# Shaping a nanobody against a DUF6916 protein

The starting design is a nanobody of 113 residues that has no convincing way of sitting on its target, a DUF6916 domain-containing protein from Oceanospirillaceae. Every structure and every verdict on binding here comes from computation, not experiment.

Target sequence: MEAITYDSMESLLGQQVTLSDQADNSVRLTISEVERTALDGDDWEAFAVSLEGQDDFRVPQGMYRLTHEAIGSGELFITAHGPTEYQAVISRKR

Starting nanobody: EVQLVESGGGVVQPGGSLRLSCVASRIDSDLGIMAWYRQTPGNQRDWLATILIDGETYYADSVKGRFTVSRDNAKNTVYLQMNSLRPEDTALYYCRDVDDGYWGQGTLVTVSS

Here is the predicted structure of the unmutated complex.
């Protein structure tokens, strides 16, 4: 079962999630927005998740594991849009 | 189940170029968000580049300006054009469907003088 879905991310709005790299370094990010993208429809589940960090760390863009006790874990691609602002885009064939 | 097959690896001199391909083996599969990685023995796989379905691209700093990822959705194929190759680019190169977790088998690139 896929941990990262539109519904699971929306259910976690305002909550912190753990983002970890392959070396098990981790940070806490807050889910601040979940939006469906134009690709979303009958054939694709497609959405963007906005994530807020803090000034004491930077997340380089790349692939990470997102974990929350309510949903488990999944991998996603993170882009950086400001010193504390990040986004993940998901496009998954239904 | 989607199978991914990388190809195009080989031996080149420093400063040379290679073009890698990654193709889905099943005709009924559409490629999602696709990424390229590489791995040297004893190390973790390093992310290199990602291409979104709409063609937007992202690169690790180590390859920006030298590598270009592209896609041909009609052929279910993603490419990695590698230019200005250096000995430190020697690695096994993998493609991956980011949201479905599938990996290819890898294609070896060796850059040596």
């Amino acid at each position: 079962m896929e941990a990262i879905t539109y519904d699971s991310m929306e259910s976690l709005l305002g909550q912190q999630v753990t983002l970890s790299d392959q070396a098990d370094n981790s940070v806490r990010l807050t889910i601040s927005e979940v939006e469906r993208t134009a690709l979303d429809g009958d054939d694709w589940e497609a959405f963007a998740v906005s994530l807020e960090g803090q000034d004491d760390f930077r997340v380089p863009q790349g692939m990470y594991r997102l974990t929350h006790e309510a949903i488990g874990s999944g991998e996603l691609f993170i882009t950086a849009h400001g010193p504390t602002e990040y986004q993940a885009v998901i496009s998954r064939k239904r | 189940e989607v199978q991914l097959v990388e190809s195009g690896g080989g031996v080149v001199q420093p400063g040379g170029s290679l073009r890698l391909s990654c193709v889905a083996s099943r005709i009924d599969s559409d490629l999602g968000i696709m990424a390229w990685y590489r791995q040297t023995p004893g190390n973790q796989r390093d992310w290199l580049a990602t291409i979104l379905i709409d063609g937007e691209t992202y690169y690790a700093d180590s390859v920006k300006g030298r590598f270009t990822v592209s896609r041909d959705n009609a052929k279910n194929t993603v490419y990695l054009q590698m230019n200005s190759l250096r000995p430190e680019d020697t690695a096994l190169y993998y493609c991956r469907d980011v949201d479905d977790g599938y990996w290819g088998q890898g294609t070896l690139v060796t850059v040596s003088s």

Residues are numbered sequentially along each chain, not by an antibody scheme, and all substitutions are in the binder.

## Step 1

What does G32R + T50N do, adding a positive charge to CDR1 and an amide to CDR2, where neither old residue has a definite partner? The variant is predicted to bind more weakly and is dropped. Its placement is too uncertain to suggest why.

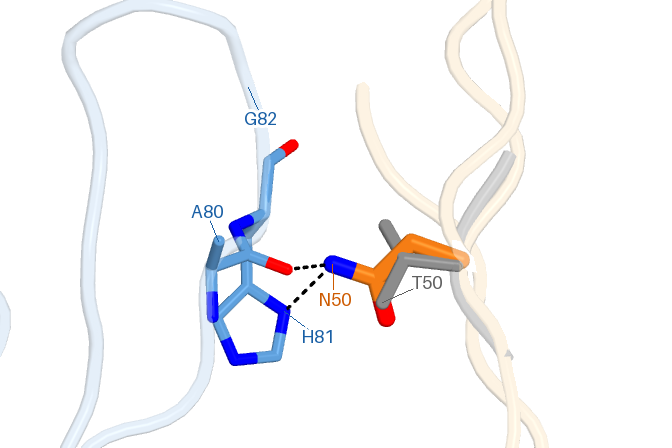
T50N near target Ala80, His81 and Gly82, with the old binder laid onto the new pose (old side chain gray, new orange, target residues blue). Only one of the repeated predictions is pictured each time, with dashes for its possible hydrogen bonds; the text goes by what most predictions agree on, which may be fewer bonds.

## Step 2

How about D100F, trading a CDR3 acid with no established contact for an aromatic ring? Predicted binding is weaker, and no reliable pose emerges to explain it.

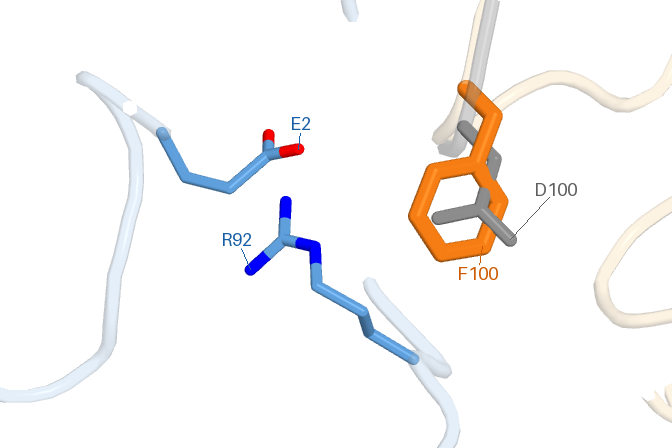
D100F with target Glu2 and Arg92.

## Step 3

What if V98M + D99L puts methionine and leucine at the two preceding CDR3 positions, also without known partners? This design is expected to bind more weakly and remains unplaced. Hydrophobicity alone does not seem to be enough.

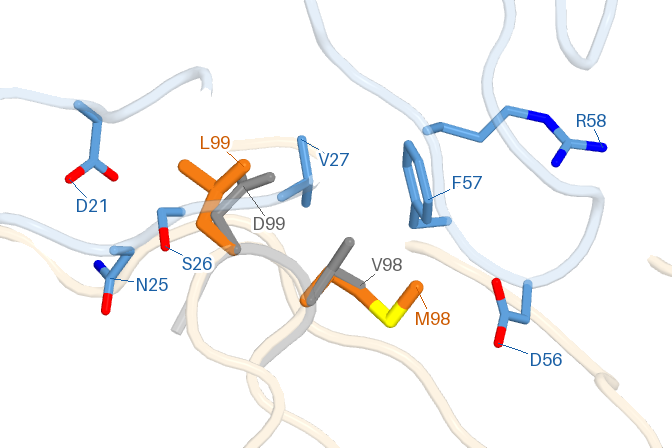
V98M + D99L near target Val27, Phe57 and Arg58, with the old binder laid onto the new pose.

## Step 4

What comes of D30E + L31G, lengthening an acid and removing a side chain in the still unanchored CDR1? Modelled binding weakens, with no dependable contacts to interpret. The starting nanobody remains the best design so far.

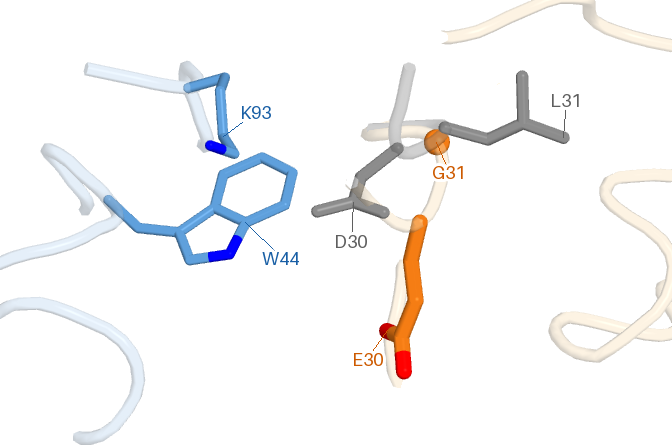
D30E + L31G with target Trp44 and Lys93.

## Step 5

And D99Y, which gives CDR3 a tyrosine in place of an aspartate with no defined contact? The nanobody is predicted to bind far more tightly, and D99Y is carried forward.

There is now a credible pose. Binder Tyr99 rests against target Leu76, Ile90 and Arg92 and hydrogen-bonds to the backbone of target Phe77, while its own backbone bonds to Arg92. Tyrosine probably suits these strands because its ring covers nonpolar surface while its hydroxyl satisfies a backbone polar group.

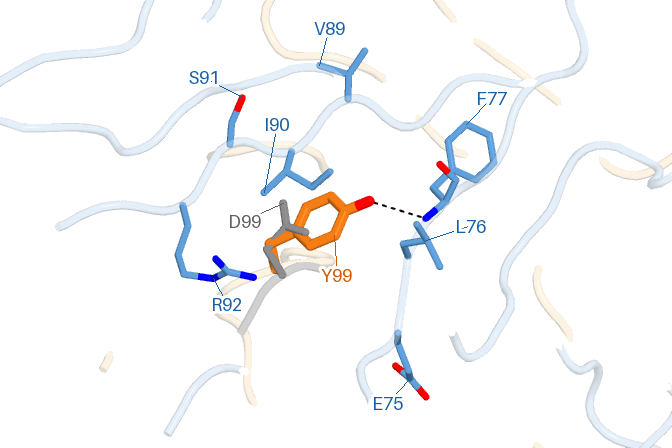
D99Y among target Leu76, Phe77, Ile90 and Arg92.

## Step 6

Binder Gly32 grazes target Trp44, and Tyr99 lies against target Leu76 and Ile90. What follows from G32A + Y99E? Predicted binding is far weaker and the pose becomes uncertain, so neither is kept. A carboxylate is plausibly a poor replacement for a ring on nonpolar surface, though the alanine may contribute.

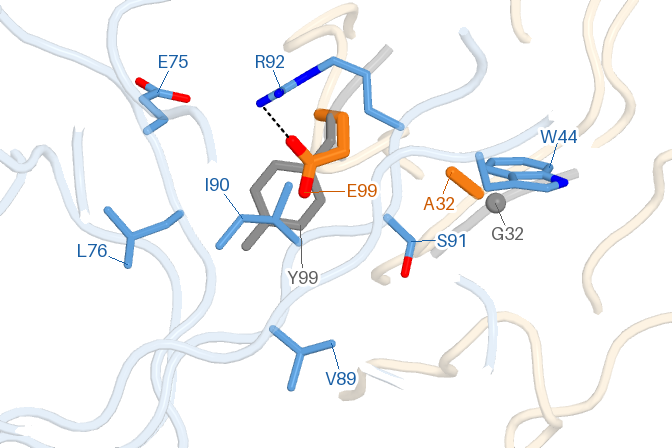
G32A + Y99E with target Trp44, Glu75, Leu76 and Ile90.

## Step 7

What about G32Y + Y58N, adding a ring beside target Trp44 while removing the CDR2 ring that covers target Gln61, Phe77 and Thr79? The variant is predicted to bind far more weakly and loses its clear placement. Crowding at position 32, lost packing at 58, or both could be responsible.

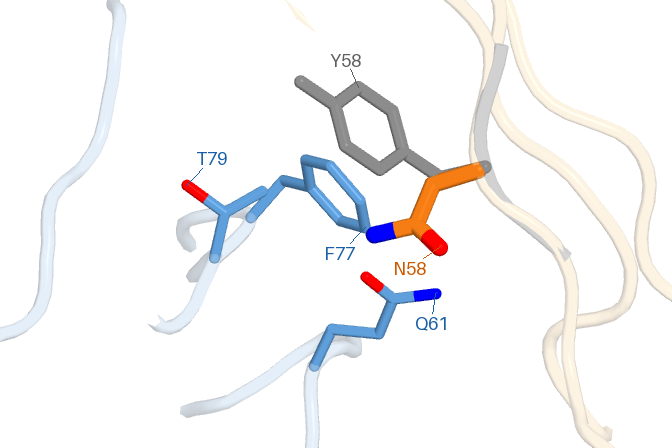
Y58N with target Gln61, Phe77 and Thr79, the variant laid onto the earlier pose.

## Step 8

Binder Thr50 leans on target Phe77. How does the larger side chain of T50Y fare? Computed binding is much weaker, and threonine stays. Tyr50 reaches target Met63 as well as Phe77, but binder Tyr37 loses Met63, and target Gln61 loses its packing with binder Trp47 and its bond to the backbone of binder Tyr59. The ring seems to gain contact at its neighbors' expense.

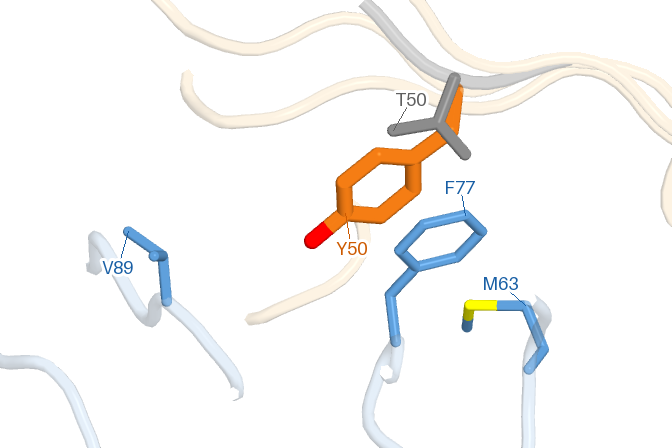
T50Y with target Met63, Phe77 and Val89.

## Step 9

What happens when Y58T alone shrinks the side chain lying across target Gln61, Phe77 and Thr79? The design is expected to bind far more weakly, with no trustworthy pose. Threonine retains a hydroxyl, so the missing ingredient is probably the ring's reach and breadth.

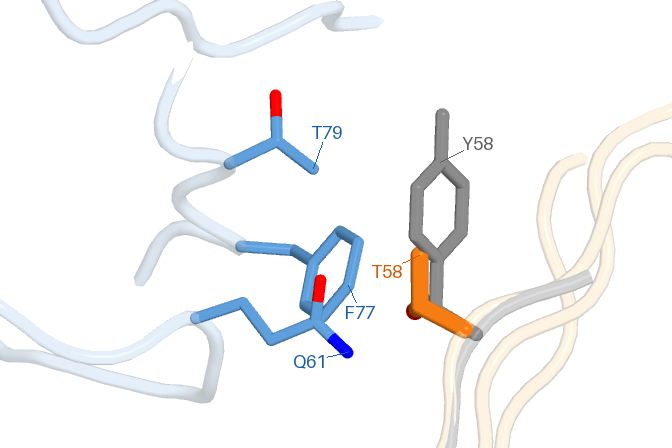
Y58T with target Gln61, Phe77 and Thr79, the variant laid onto the earlier pose.

## Step 10

Binder Leu31 just brushes target Trp44, while Tyr99 bonds to the backbone of target Phe77. Where does L31P + Y99F lead? Predicted binding is much weaker, and the pose is no longer well defined. Phenylalanine lacks the hydroxyl for that bond, but proline could also distort CDR1, and the two effects cannot be separated.

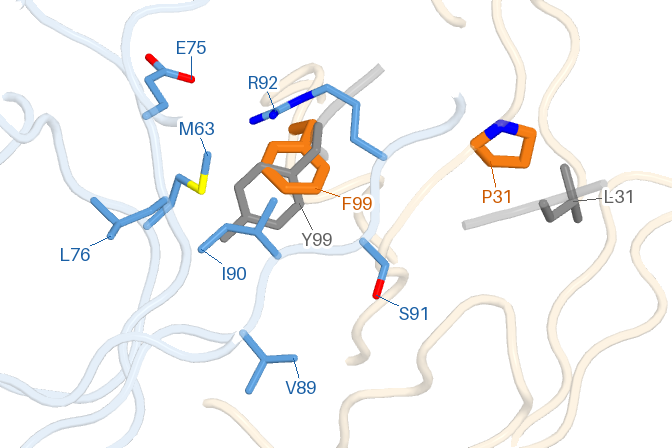
L31P + Y99F with target Leu76, Ile90 and Arg92.

## Step 11

What does T50Y + D100N give, changing both the threonine against target Phe77 and the CDR3 aspartate against target Arg92? The pair is predicted to bind more tightly, and both substitutions enter the best design so far.

Binder Tyr50 contacts target Met63 and Phe77, and Asn100 hydrogen-bonds to the backbone of target Lys93. Binder Ile33, Tyr37 and Trp47 give up packing on target Val89, Met63 and Gln61, respectively. Only D100N distinguishes this design from step 8, so it makes the difference when Tyr50 is present, perhaps because an amide can donate a hydrogen bond that a carboxylate cannot.

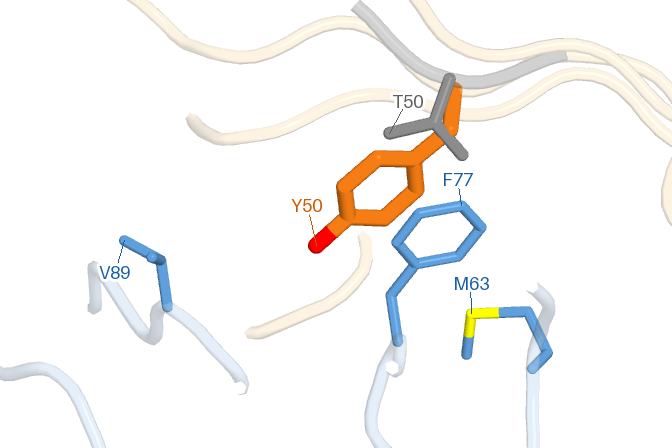
T50Y beside target Met63, Phe77 and Val89.

## Step 12

Binder Asp30 skims target Trp44 and Lys93, and Ile53 in CDR2 presses on that tryptophan. What do the two rings of D30F + I53W bring? Modelled binding is far weaker, and both are discarded.

Binder Phe30 still only skims the same residues. Trp53 adds target Leu39 to its Trp44 contact and binder Ile33 reaches target Ile90, but framework Gln44 loses its hydrogen bond to target Gln22. The added bulk may shift the whole nanobody.

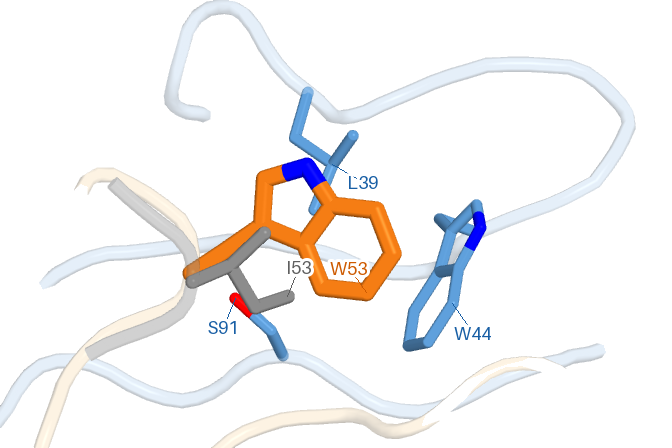
I53W with target Leu39, Trp44 and Ser91.

## Step 13

How does Y99K play out, putting lysine where the ring meets target Leu76 and Ile90 and bonds to the Phe77 backbone? The variant is predicted to bind far more weakly and cannot be placed reliably. A flexible, charged chain probably cannot reproduce tyrosine's flat surface and well-positioned hydroxyl.

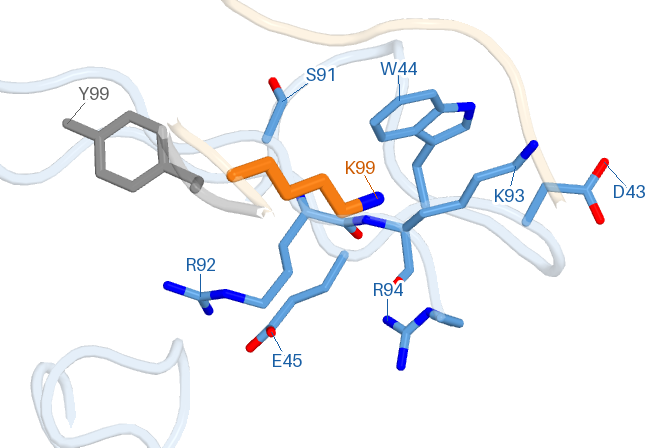
Y99K with target Trp44, Ser91 and Arg92, the variant laid onto the earlier pose.

## Step 14

Binder Ser29 in CDR1 has no lasting partner, while Tyr50 touches target Met63 and Phe77. What is the effect of S29N + Y50W? Expected binding is much weaker.

Asn29 grazes target Lys93, and Trp50 keeps both of tyrosine's partners. However, binder Trp47 trades target Met63 for Gln61, and binder Gln44 loses its bond to target Gln22. The larger ring may displace the framework, though it is not tested alone.

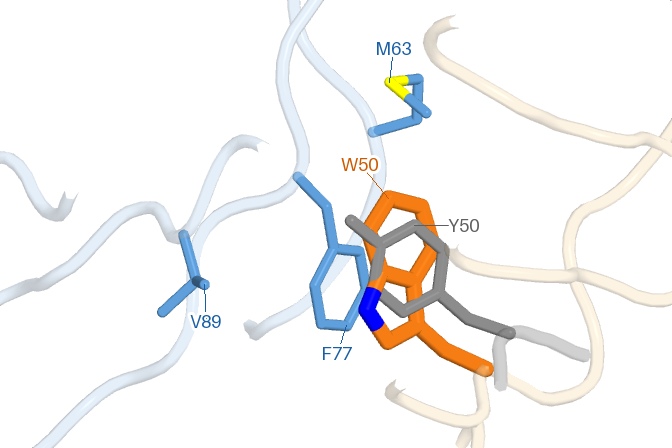
Y50W with target Met63, Phe77 and Val89.

## Step 15

What if Y50T + Y99N removes two rings, one from target Met63 and Phe77, the other from target Leu76 and Ile90? The result is predicted to bind far more weakly.

Thr50 retains only target Phe77. Asn99 contacts target Ile90, Ser91 and Arg92, keeping the Arg92 bond but bonding to the backbone of Ser91 instead of Phe77. Binder Asp30 and Val98 gain packing, while hydrogen bonds to target Gln22 and Gln61 disappear. Asparagine's failure to reach Leu76 and Phe77 may be part of the cost.

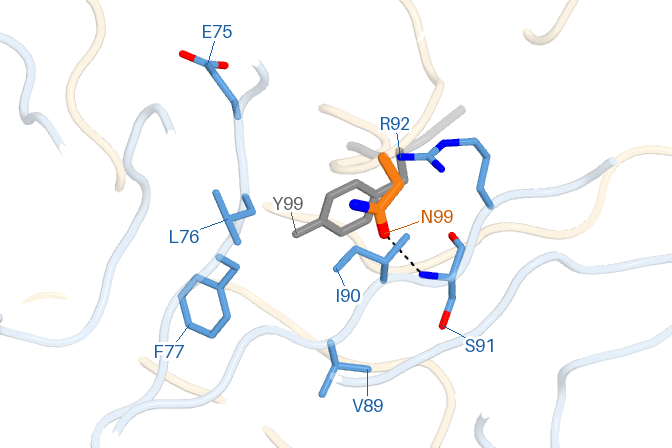
Y99N among target Leu76, Phe77, Ile90, Ser91 and Arg92.

## Step 16

And D30Q + Y50W, neutralizing the acid near target Trp44 and Lys93 while enlarging the ring on target Met63 and Phe77? Computed binding is far weaker, so the step 11 design stands.

Gln30 settles on target Trp44, and Trp50 on target Phe77 and Thr79. Binder Ser29 and Ile33 gain target Lys93 and Ile90, respectively. Yet binder Trp47 leaves target Met63, and the backbone of binder Arg45 loses its bond to target Gln22. As in step 14, Trp50 comes with lost framework contacts, which may outweigh the gains.

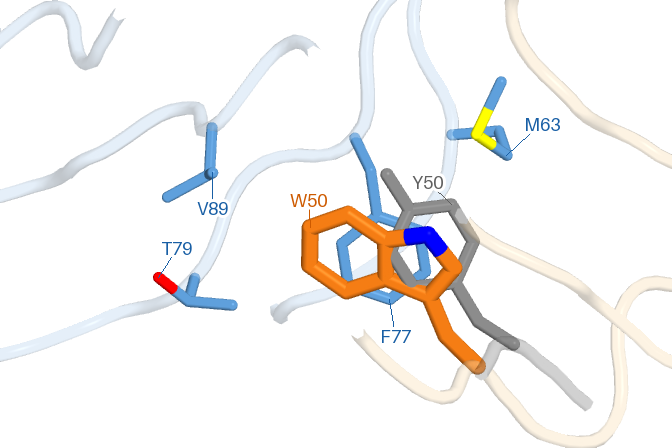
Y50W with target Met63, Phe77, Thr79 and Val89.

## Step 17

In CDR1, Ser29 lacks a steady contact and Ile33 sits against target Ser91. What does S29D + I33H do? The design is predicted to bind more tightly, and both substitutions are kept.

His33 adds a hydrogen bond to its packing on Ser91. Asp29 lightly touches target Lys93, against which binder Asn100 now packs. Binder Tyr50 loses target Met63, and binder Tyr59 its backbone bond to target Gln61. A polar ring suits a serine hydroxyl, and an acid may benefit from a nearby lysine, but neither substitution can take sole credit.

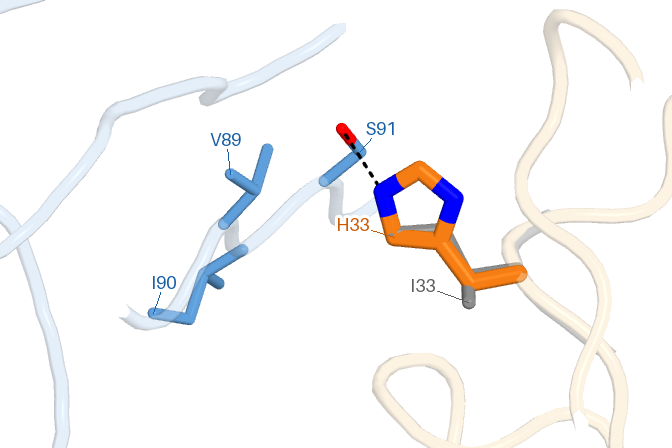
I33H with target Val89, Ile90 and Ser91.

## What the target asks of a binder

The best design overall comes from step 17. It carries S29D + I33H + T50Y + D99Y + D100N, has a confidently modelled interface, and is predicted to bind far more tightly than the start.

Final nanobody: EVQLVESGGGVVQPGGSLRLSCVASRIDDDLGHMAWYRQTPGNQRDWLAYILIDGETYYADSVKGRFTVSRDNAKNTVYLQMNSLRPEDTALYYCRDVYNGYWGQGTLVTVSS

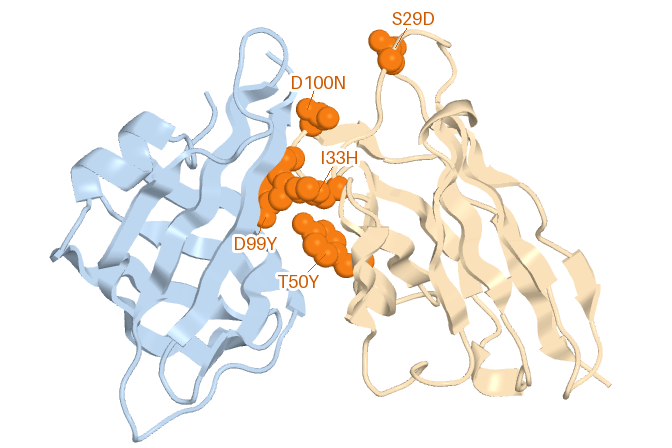
The whole final complex, with the target pale blue, the binder pale orange and the side chains that differ from the start as orange spheres.

The predictions favor tyrosines lying across the target's strands: one at binder position 99, covering target Leu76 and Ile90 and bonding to the Phe77 backbone, and one at 58, spanning target Gln61, Phe77 and Thr79. Tyrosine at 50 also meets Phe77, but is favored only alongside Asn100, which bonds to the backbone of target Lys93. A hydrogen-bonding histidine at 33, facing target Ser91, is favored together with Asp29.

Around these, binder Ile53 offers a nonpolar side chain to target Trp44, and binder Arg96 forms a salt bridge with target Glu75. The framework takes part too: Trp47 covers target Gly62, Met63 and Phe77, while Gln44 and the Arg45 backbone bond to target Gln22.

The predictions disfavor a charge at 99 and a small side chain at 58, and, in the pairs tried, tryptophan at 50 or 53. Extra bulk in a loop tends to fare poorly when it costs the framework its hydrogen bonds.